# Mutations in a minibinder against acyl carrier protein

The target is acyl carrier protein.

Target sequence: MERIAAWLHEKNPGLDGPIDVDEDLIEARLIDSMDFLEFIDLLEEISGDSIDLQDVTIDDFRTLGRVERRFLTAPGTAAAPAAAG

Starting binder, the first reference: SMPDERLSMLIGLLFDIFFENAKSVERDAKKNGAESPAAVVLQFMMAFVKEAQGPYSKALQARIFKAIGEKLFAENLEFYKIFVEALKKMAN

Predicted complex (target, then binder):
Amino acid sequence: MERIAAWLHEKNPGLDGPIDVDEDLIEARLIDSMDFLEFIDLLEEISGDSIDLQDVTIDDFRTLGRVERRFLTAPGTAAAPAAAG
Amino acid sequence: SMPDERLSMLIGLLFDIFFENAKSVERDAKKNGAESPAAVVLQFMMAFVKEAQGPYSKALQARIFKAIGEKLFAENLEFYKIFVEALKKMAN
């Protein structure tokens, strides 16, 4: 989560203060179409694995909470706890 | 399964963001009483094309612009025409 927030601040220099986990990143244009592919690369680096895009929509990227829940939580991580199976 | 299929999914998501932004730009222009909402959308699309030419490889740019053009032609012919004009203006 902290690395994503740092990246958002880097891409949006006018953005001050913490980003609410429920703030709409697309509506606020904190993630735009230009930065989207780089954002995916960041998520893969954090998770340590390729991200499964099946059944993914832009709504899955709309908030930090959704991003974390969909892409950064077990069972989606490589070598993560196997119990999630 | 193949990197190409995955890249196509990524480009599809990128288009959805682009299209949502274009519609929002048009709605705001109309609400604000702009003389030509289409001209405002053109400026938005020109900015997108210009910015894409910086961070993306030429092959990726071509793939993205082709996909956007095809999807706009299918979904909104007016936006398609504006996007083609944006591409022409940013070509040189």

All structures and binding effects described here are predicted by computation, not measured in a laboratory.

## Charged contacts, the loop and helix 1

Q: Does E20D/E51K make the binder stick better to the target?

A: No, predicted binding is far worse. In the reference, binder Glu20 on helix 1 forms a salt bridge with target Arg62, while binder Glu51 on helix 2 lies against target Met34, near Asp32. The candidate has no reliable bound pose. A shorter acid at position 20 may not reach Arg62, but this pair cannot tell us which mutation is responsible.

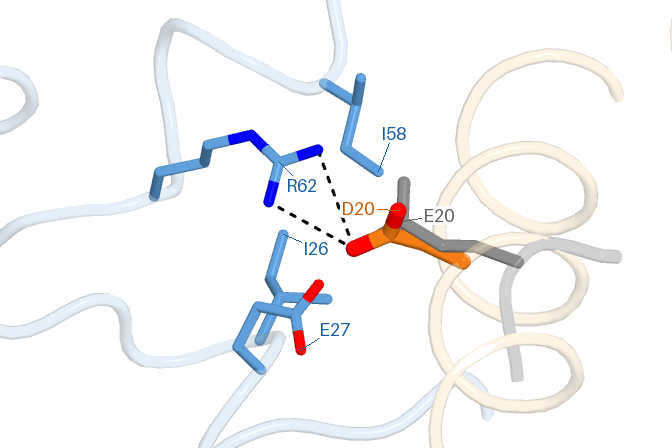
E20D near target Glu27 and Arg62, with the old side chain gray, the new one orange and target residues blue. Dashes in these pictures mark polar contacts in a single prediction; the text counts only contacts that most of the models share.

Q: Which binds more tightly, the Y56M candidate or the reference?

A: The reference, by prediction. Tyr56, in a binder loop, rests on target Met34 and Leu37. With methionine the docking becomes uncertain, perhaps because a flexible chain covers this hydrophobic patch less well than a ring.

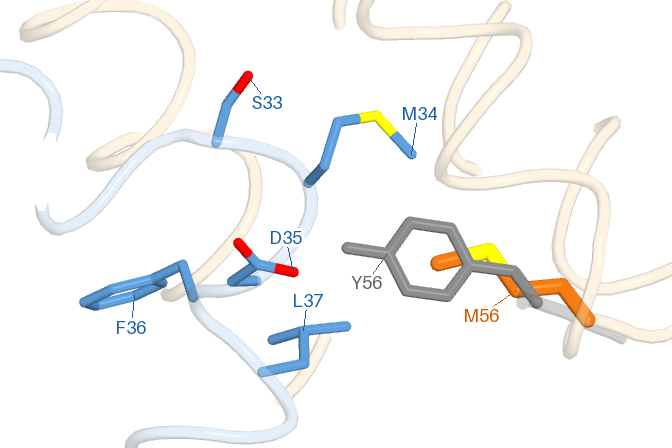
Y56M laid onto the reference pose, beside target Met34 and Leu37.

Q: Does R6V strengthen, weaken or preserve binding?

A: It greatly weakens it, by this estimate. Binder Arg6, on helix 1, pairs with target Glu44, hydrogen bonds to the Ile51 backbone and touches Leu53. Valine lacks both the charge and the reach, which may explain why no dependable pose emerges.

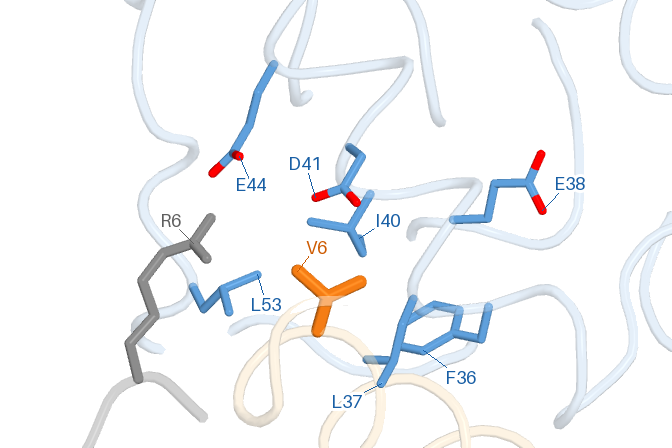
R6V laid onto the reference pose, near target Glu44 and Leu53.

Q: Does K30I damage the interface?

A: No, binding is expected to hold. Neither lysine nor isoleucine at this helix 1 position steadily touches the target. Contacts appear elsewhere, including a salt bridge from binder Asp28 to target Arg29, but bring no clear advantage, so the reference stays.

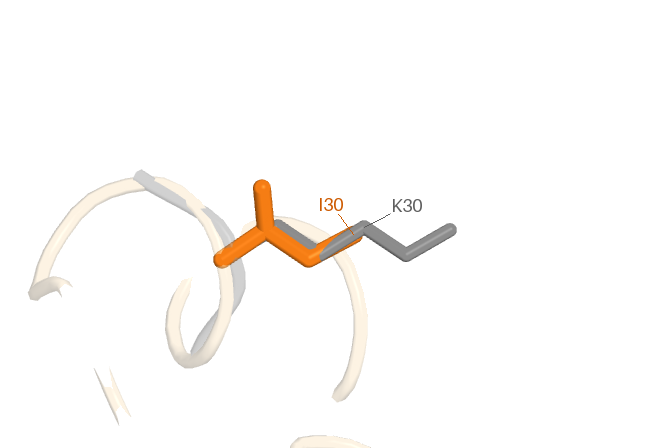
K30I, with no target residue near enough to draw.

Q: Is R6L/M9S likely to strengthen binding?

A: No, it is predicted to weaken it sharply. Binder Arg6 and Met9 both lean on target Leu53, and the candidate cannot be placed reliably. Leucine cannot reproduce the arginine's bridge to target Glu44, and serine offers little hydrophobic surface. Either loss could contribute.

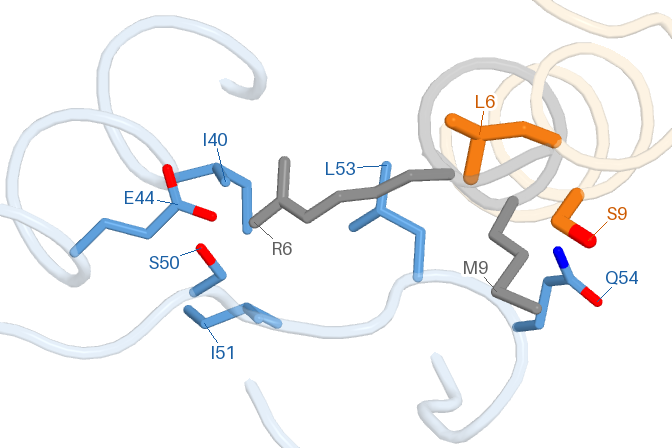
R6L/M9S near target Glu44, Ile51 and Leu53.

Q: Does L10R favor or disfavor binding?

A: It strongly disfavors binding in the prediction. Binder Leu10, on helix 1, nestles against target Ile40 and Leu53. Arginine leaves no convincing pose, plausibly because burying a long, charged side chain between hydrophobic residues is costly.

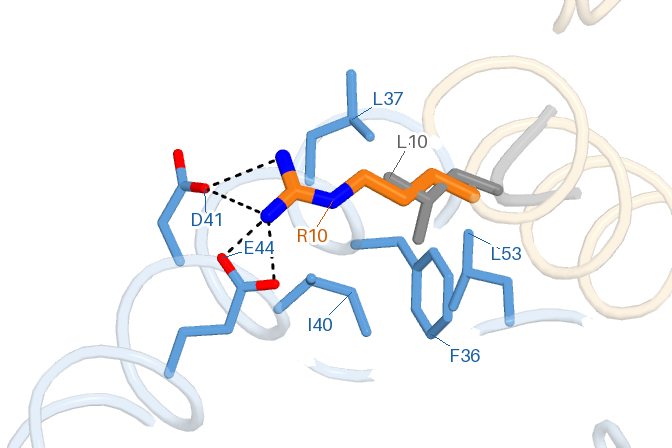
L10R beside target Leu37, Ile40 and Leu53.

Q: Does E20Q improve the binder's grip?

A: No, computed binding is far worse, and the pose is uncertain. Glutamine keeps roughly the shape of binder Glu20 but removes its charge. This suggests that the salt bridge to target Arg62 outweighs any repulsion from nearby target Glu27.

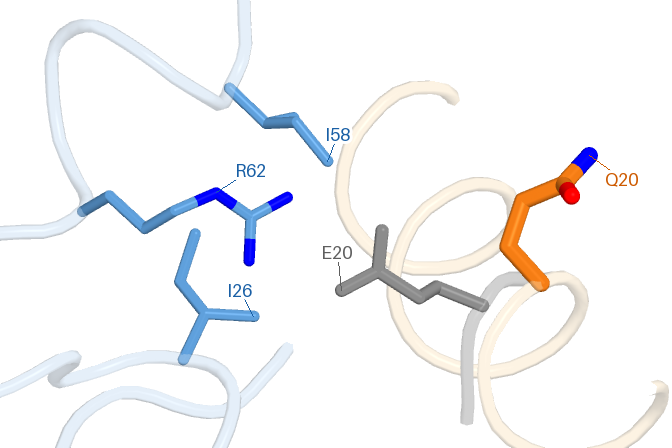
E20Q laid onto the reference pose, near target Ile26, Ile58 and Arg62.

Q: Between the V25E candidate and the reference, which holds the target more tightly?

A: The reference, by a wide predicted margin. Binder Val25, on helix 1, only grazes target Arg29. A glutamate might seem a natural partner for that arginine, yet the candidate finds no reliable pose. The contacts do not explain so large a loss.

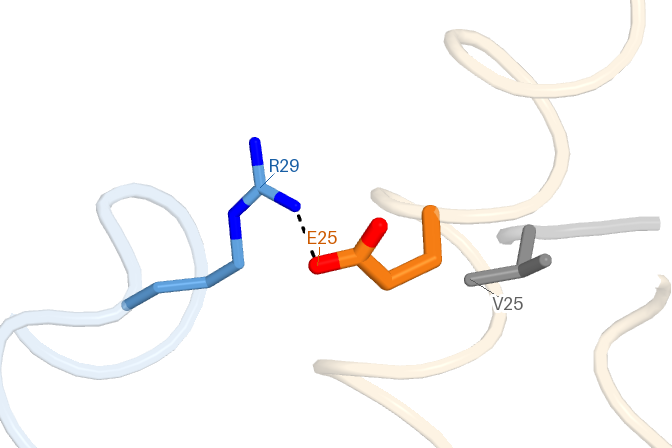
V25E beside target Arg29.

Q: What is the best estimate for Y56F: stronger, weaker or preserved binding?

A: Preserved, by this estimate. Like the binder's tyrosine, phenylalanine covers target Met34 and Leu37. Set beside Y56M, this suggests that the ring matters and the hydroxyl is dispensable. The mutation is not carried forward.

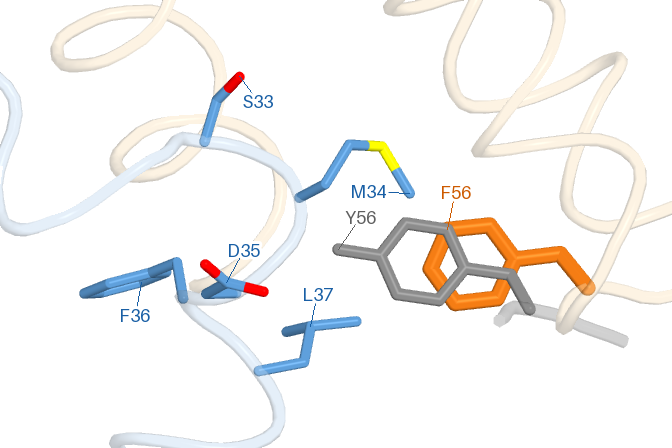
Y56F against target Met34 and Leu37.

## Along the face of helix 1

Q: Does R6L/L13A harm the interface?

A: Yes, modelled binding suffers badly, with no trustworthy pose. In the reference, binder Leu13 sits among target Phe36, Val56, Thr57 and Phe61. Alanine probably underfills that site, but the polar contacts of binder Arg6 are removed too, so the effects cannot be separated.

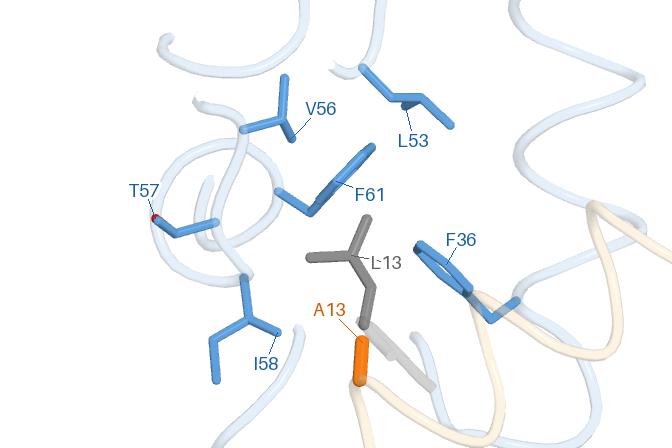
L13A laid onto the reference pose, among target Phe36, Val56, Thr57 and Phe61.

Q: Should we expect S24V to strengthen binding?

A: No, it is predicted to be neutral. Binder Ser24 has no steady partner, whereas valine touches target Glu27 and Arg29. Hydrophobic contact with these charged residues may be worth little, and the reference is unchanged.

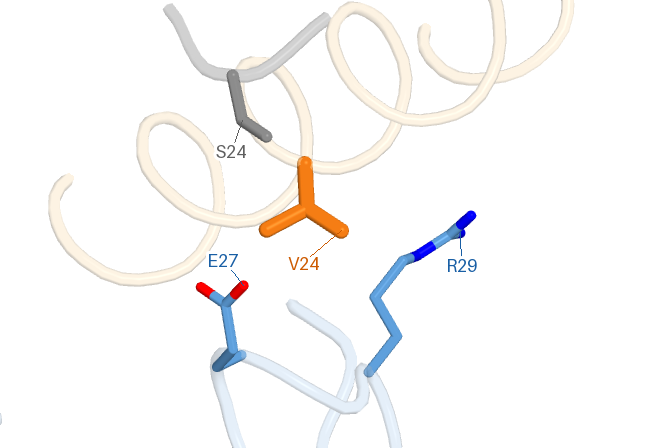
S24V beside target Glu27 and Arg29.

Q: Does L13Y/N21R work for or against binding?

A: Heavily against it, as computed. Tyrosine brings a bulky, polar-tipped ring to the largely hydrophobic site of binder Leu13. Binder Asn21 only brushes target Arg29, where another arginine could be repelled. With no dependable pose, both explanations remain possible.

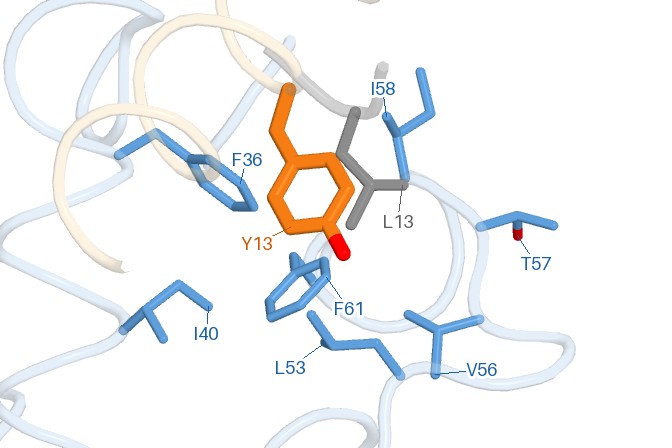
L13Y from the paired mutations, laid onto the reference pose near target Phe36, Val56 and Phe61.

Q: Does L13Y alone make the binder stick better?

A: No, predicted binding is far worse, so this mutation does harm even without N21R. The leucine's fit against target Phe36 and Val56 gives way to uncertain docking, probably because tyrosine is too large or too polar for the site.

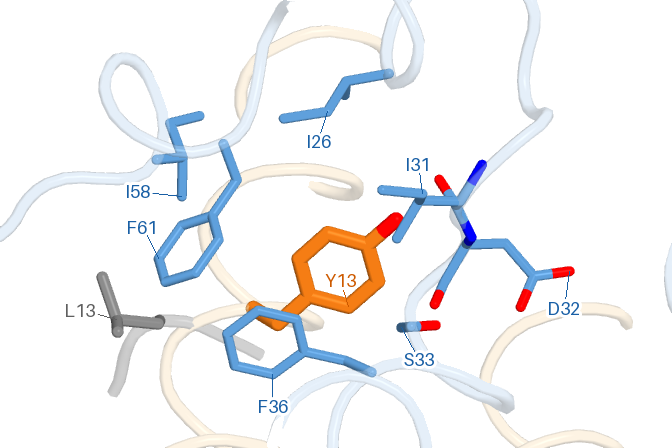
L13Y alone, laid onto the reference pose near target Phe36, Ile58 and Phe61.

## Helix 2 and the surface around target Met34

Q: Which binds more tightly, the E51K/P55K candidate or the reference?

A: The candidate, by prediction, and it becomes the reference. Binder Glu51 faces a like charge in target Asp32, whereas Lys51 forms salt bridges with target Asp32 and Asp35 and still touches Met34. Binder Pro55 has no steady contact, whereas Lys55 pairs with target Asp35 and Glu38. Matching this acidic patch probably explains the gain, though neither mutation is tested alone.

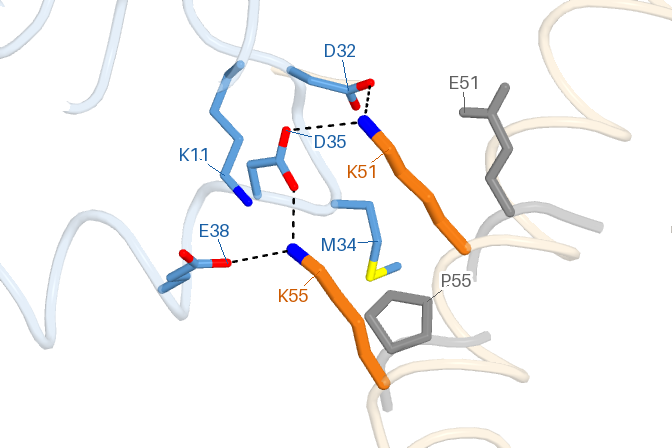
E51K/P55K near target Asp32, Met34, Asp35 and Glu38.

Q: Would F48S strengthen, weaken or preserve binding?

A: It greatly strengthens it, by this estimate, and is carried forward with both lysines. Binder Phe48 contacts target Ser33 and Met34; serine keeps only Met34. Meanwhile binder Leu14 reaches target Met34, and binder Asn21 meets target Arg29. Removing the ring may relieve crowding and let the partners settle together.

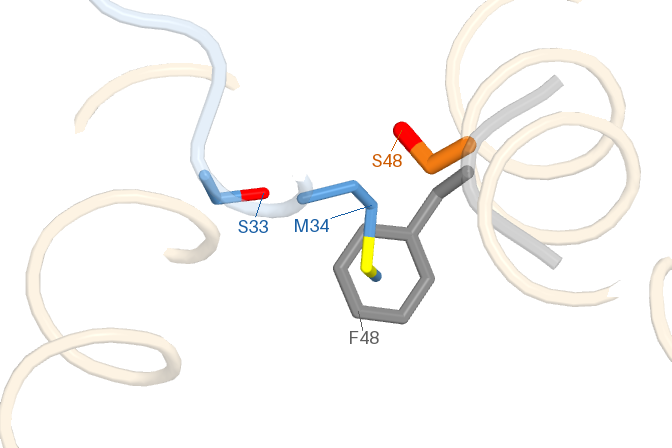
F48S beside target Ser33 and Met34.

## Hydrophobic positions on helix 1

Q: Does L10F damage the interface?

A: Yes, binding is expected to suffer. In the current reference, binder Leu10 touches target Leu37, Ile40 and Leu53. Phenylalanine keeps Leu37 and gains Phe36 but loses Ile40 and Leu53, suggesting that shape matters here as well as hydrophobicity.

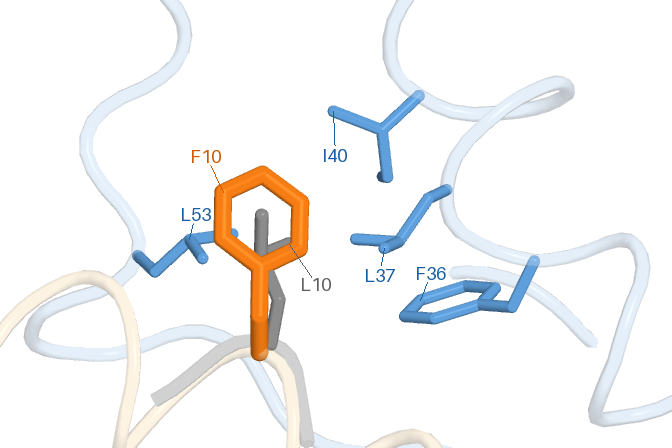
L10F among target Phe36, Leu37, Ile40 and Leu53.

Q: Is L13G likely to tighten binding?

A: No, it is predicted to weaken it severely, leaving no reliable pose. Glycine has no side chain to replace binder Leu13 against target Phe36, Val56 and Thr57, and its flexibility may also destabilize helix 1.

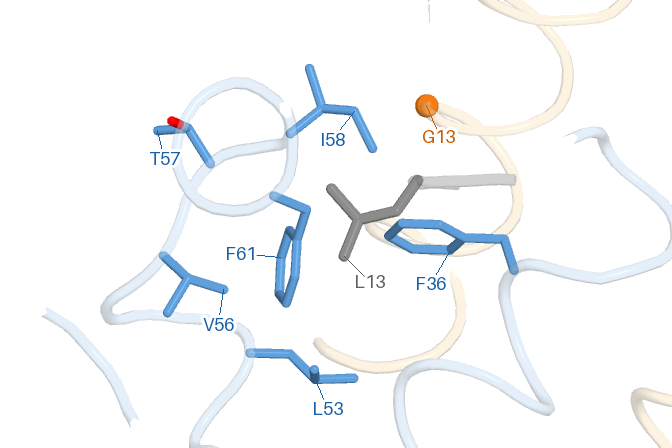
L13G near target Phe36, Val56 and Thr57.

Q: Does F15A favor or disfavor binding?

A: It favors binding in the prediction, and is kept. Neither residue at binder position 15 steadily touches the target. Binder Ser24 gains a backbone hydrogen bond to target Arg29, while the contacts that binder Leu14 and Asn21 acquire with F48S disappear. The effect is presumably indirect; the contacts do not clearly explain it.

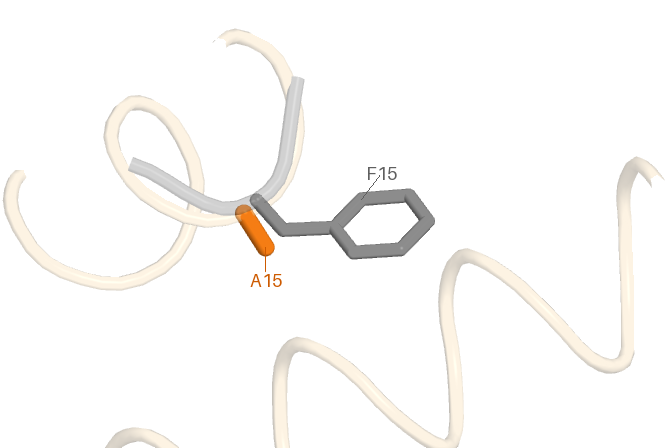
F15A, with no target residue near enough to draw.

## The whole interface

The best design carries F15A/F48S/E51K/P55K and is predicted to bind far better than the starting binder, with a confidently modelled interface.

Final sequence: SMPDERLSMLIGLLADIFFENAKSVERDAKKNGAESPAAVVLQFMMASVKKAQGKYSKALQARIFKAIGEKLFAENLEFYKIFVEALKKMAN

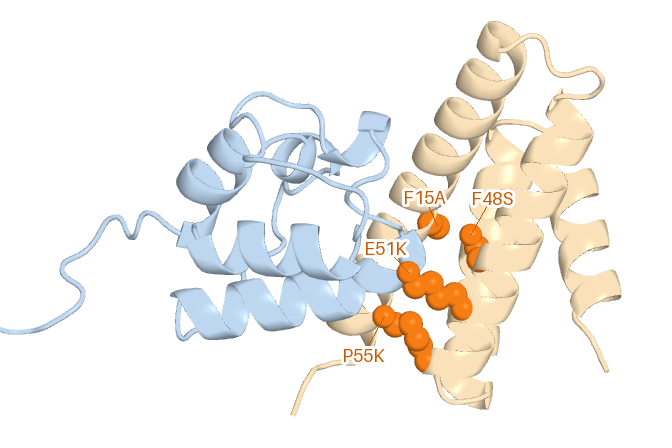
The final complex, with the target pale blue, the binder pale orange and the mutated side chains as orange spheres.

What does this target want from a binder? The predictions favor a closely fitted hydrophobic face on helix 1: binder Leu10 against target Leu37, Ile40 and Leu53, and binder Leu13 against target Phe36, Val56 and Thr57. Binder Ile17 extends that face, though no candidate varies it. Charged residues flank it, with binder Arg6 meeting target Glu44 and binder Glu20 meeting target Arg62.

Around target Met34, the predictions favor a small side chain such as serine at binder position 48, an aromatic ring at 56, and lysines at 51 and 55 together, facing target Asp32, Asp35 and Glu38. Away from direct contact, they prefer alanine to phenylalanine at binder position 15.

On the binder, they argue against removing the charge at 6 or 20, placing arginine or phenylalanine at 10, making 13 much larger or smaller, and introducing glutamate at 25 or methionine at 56.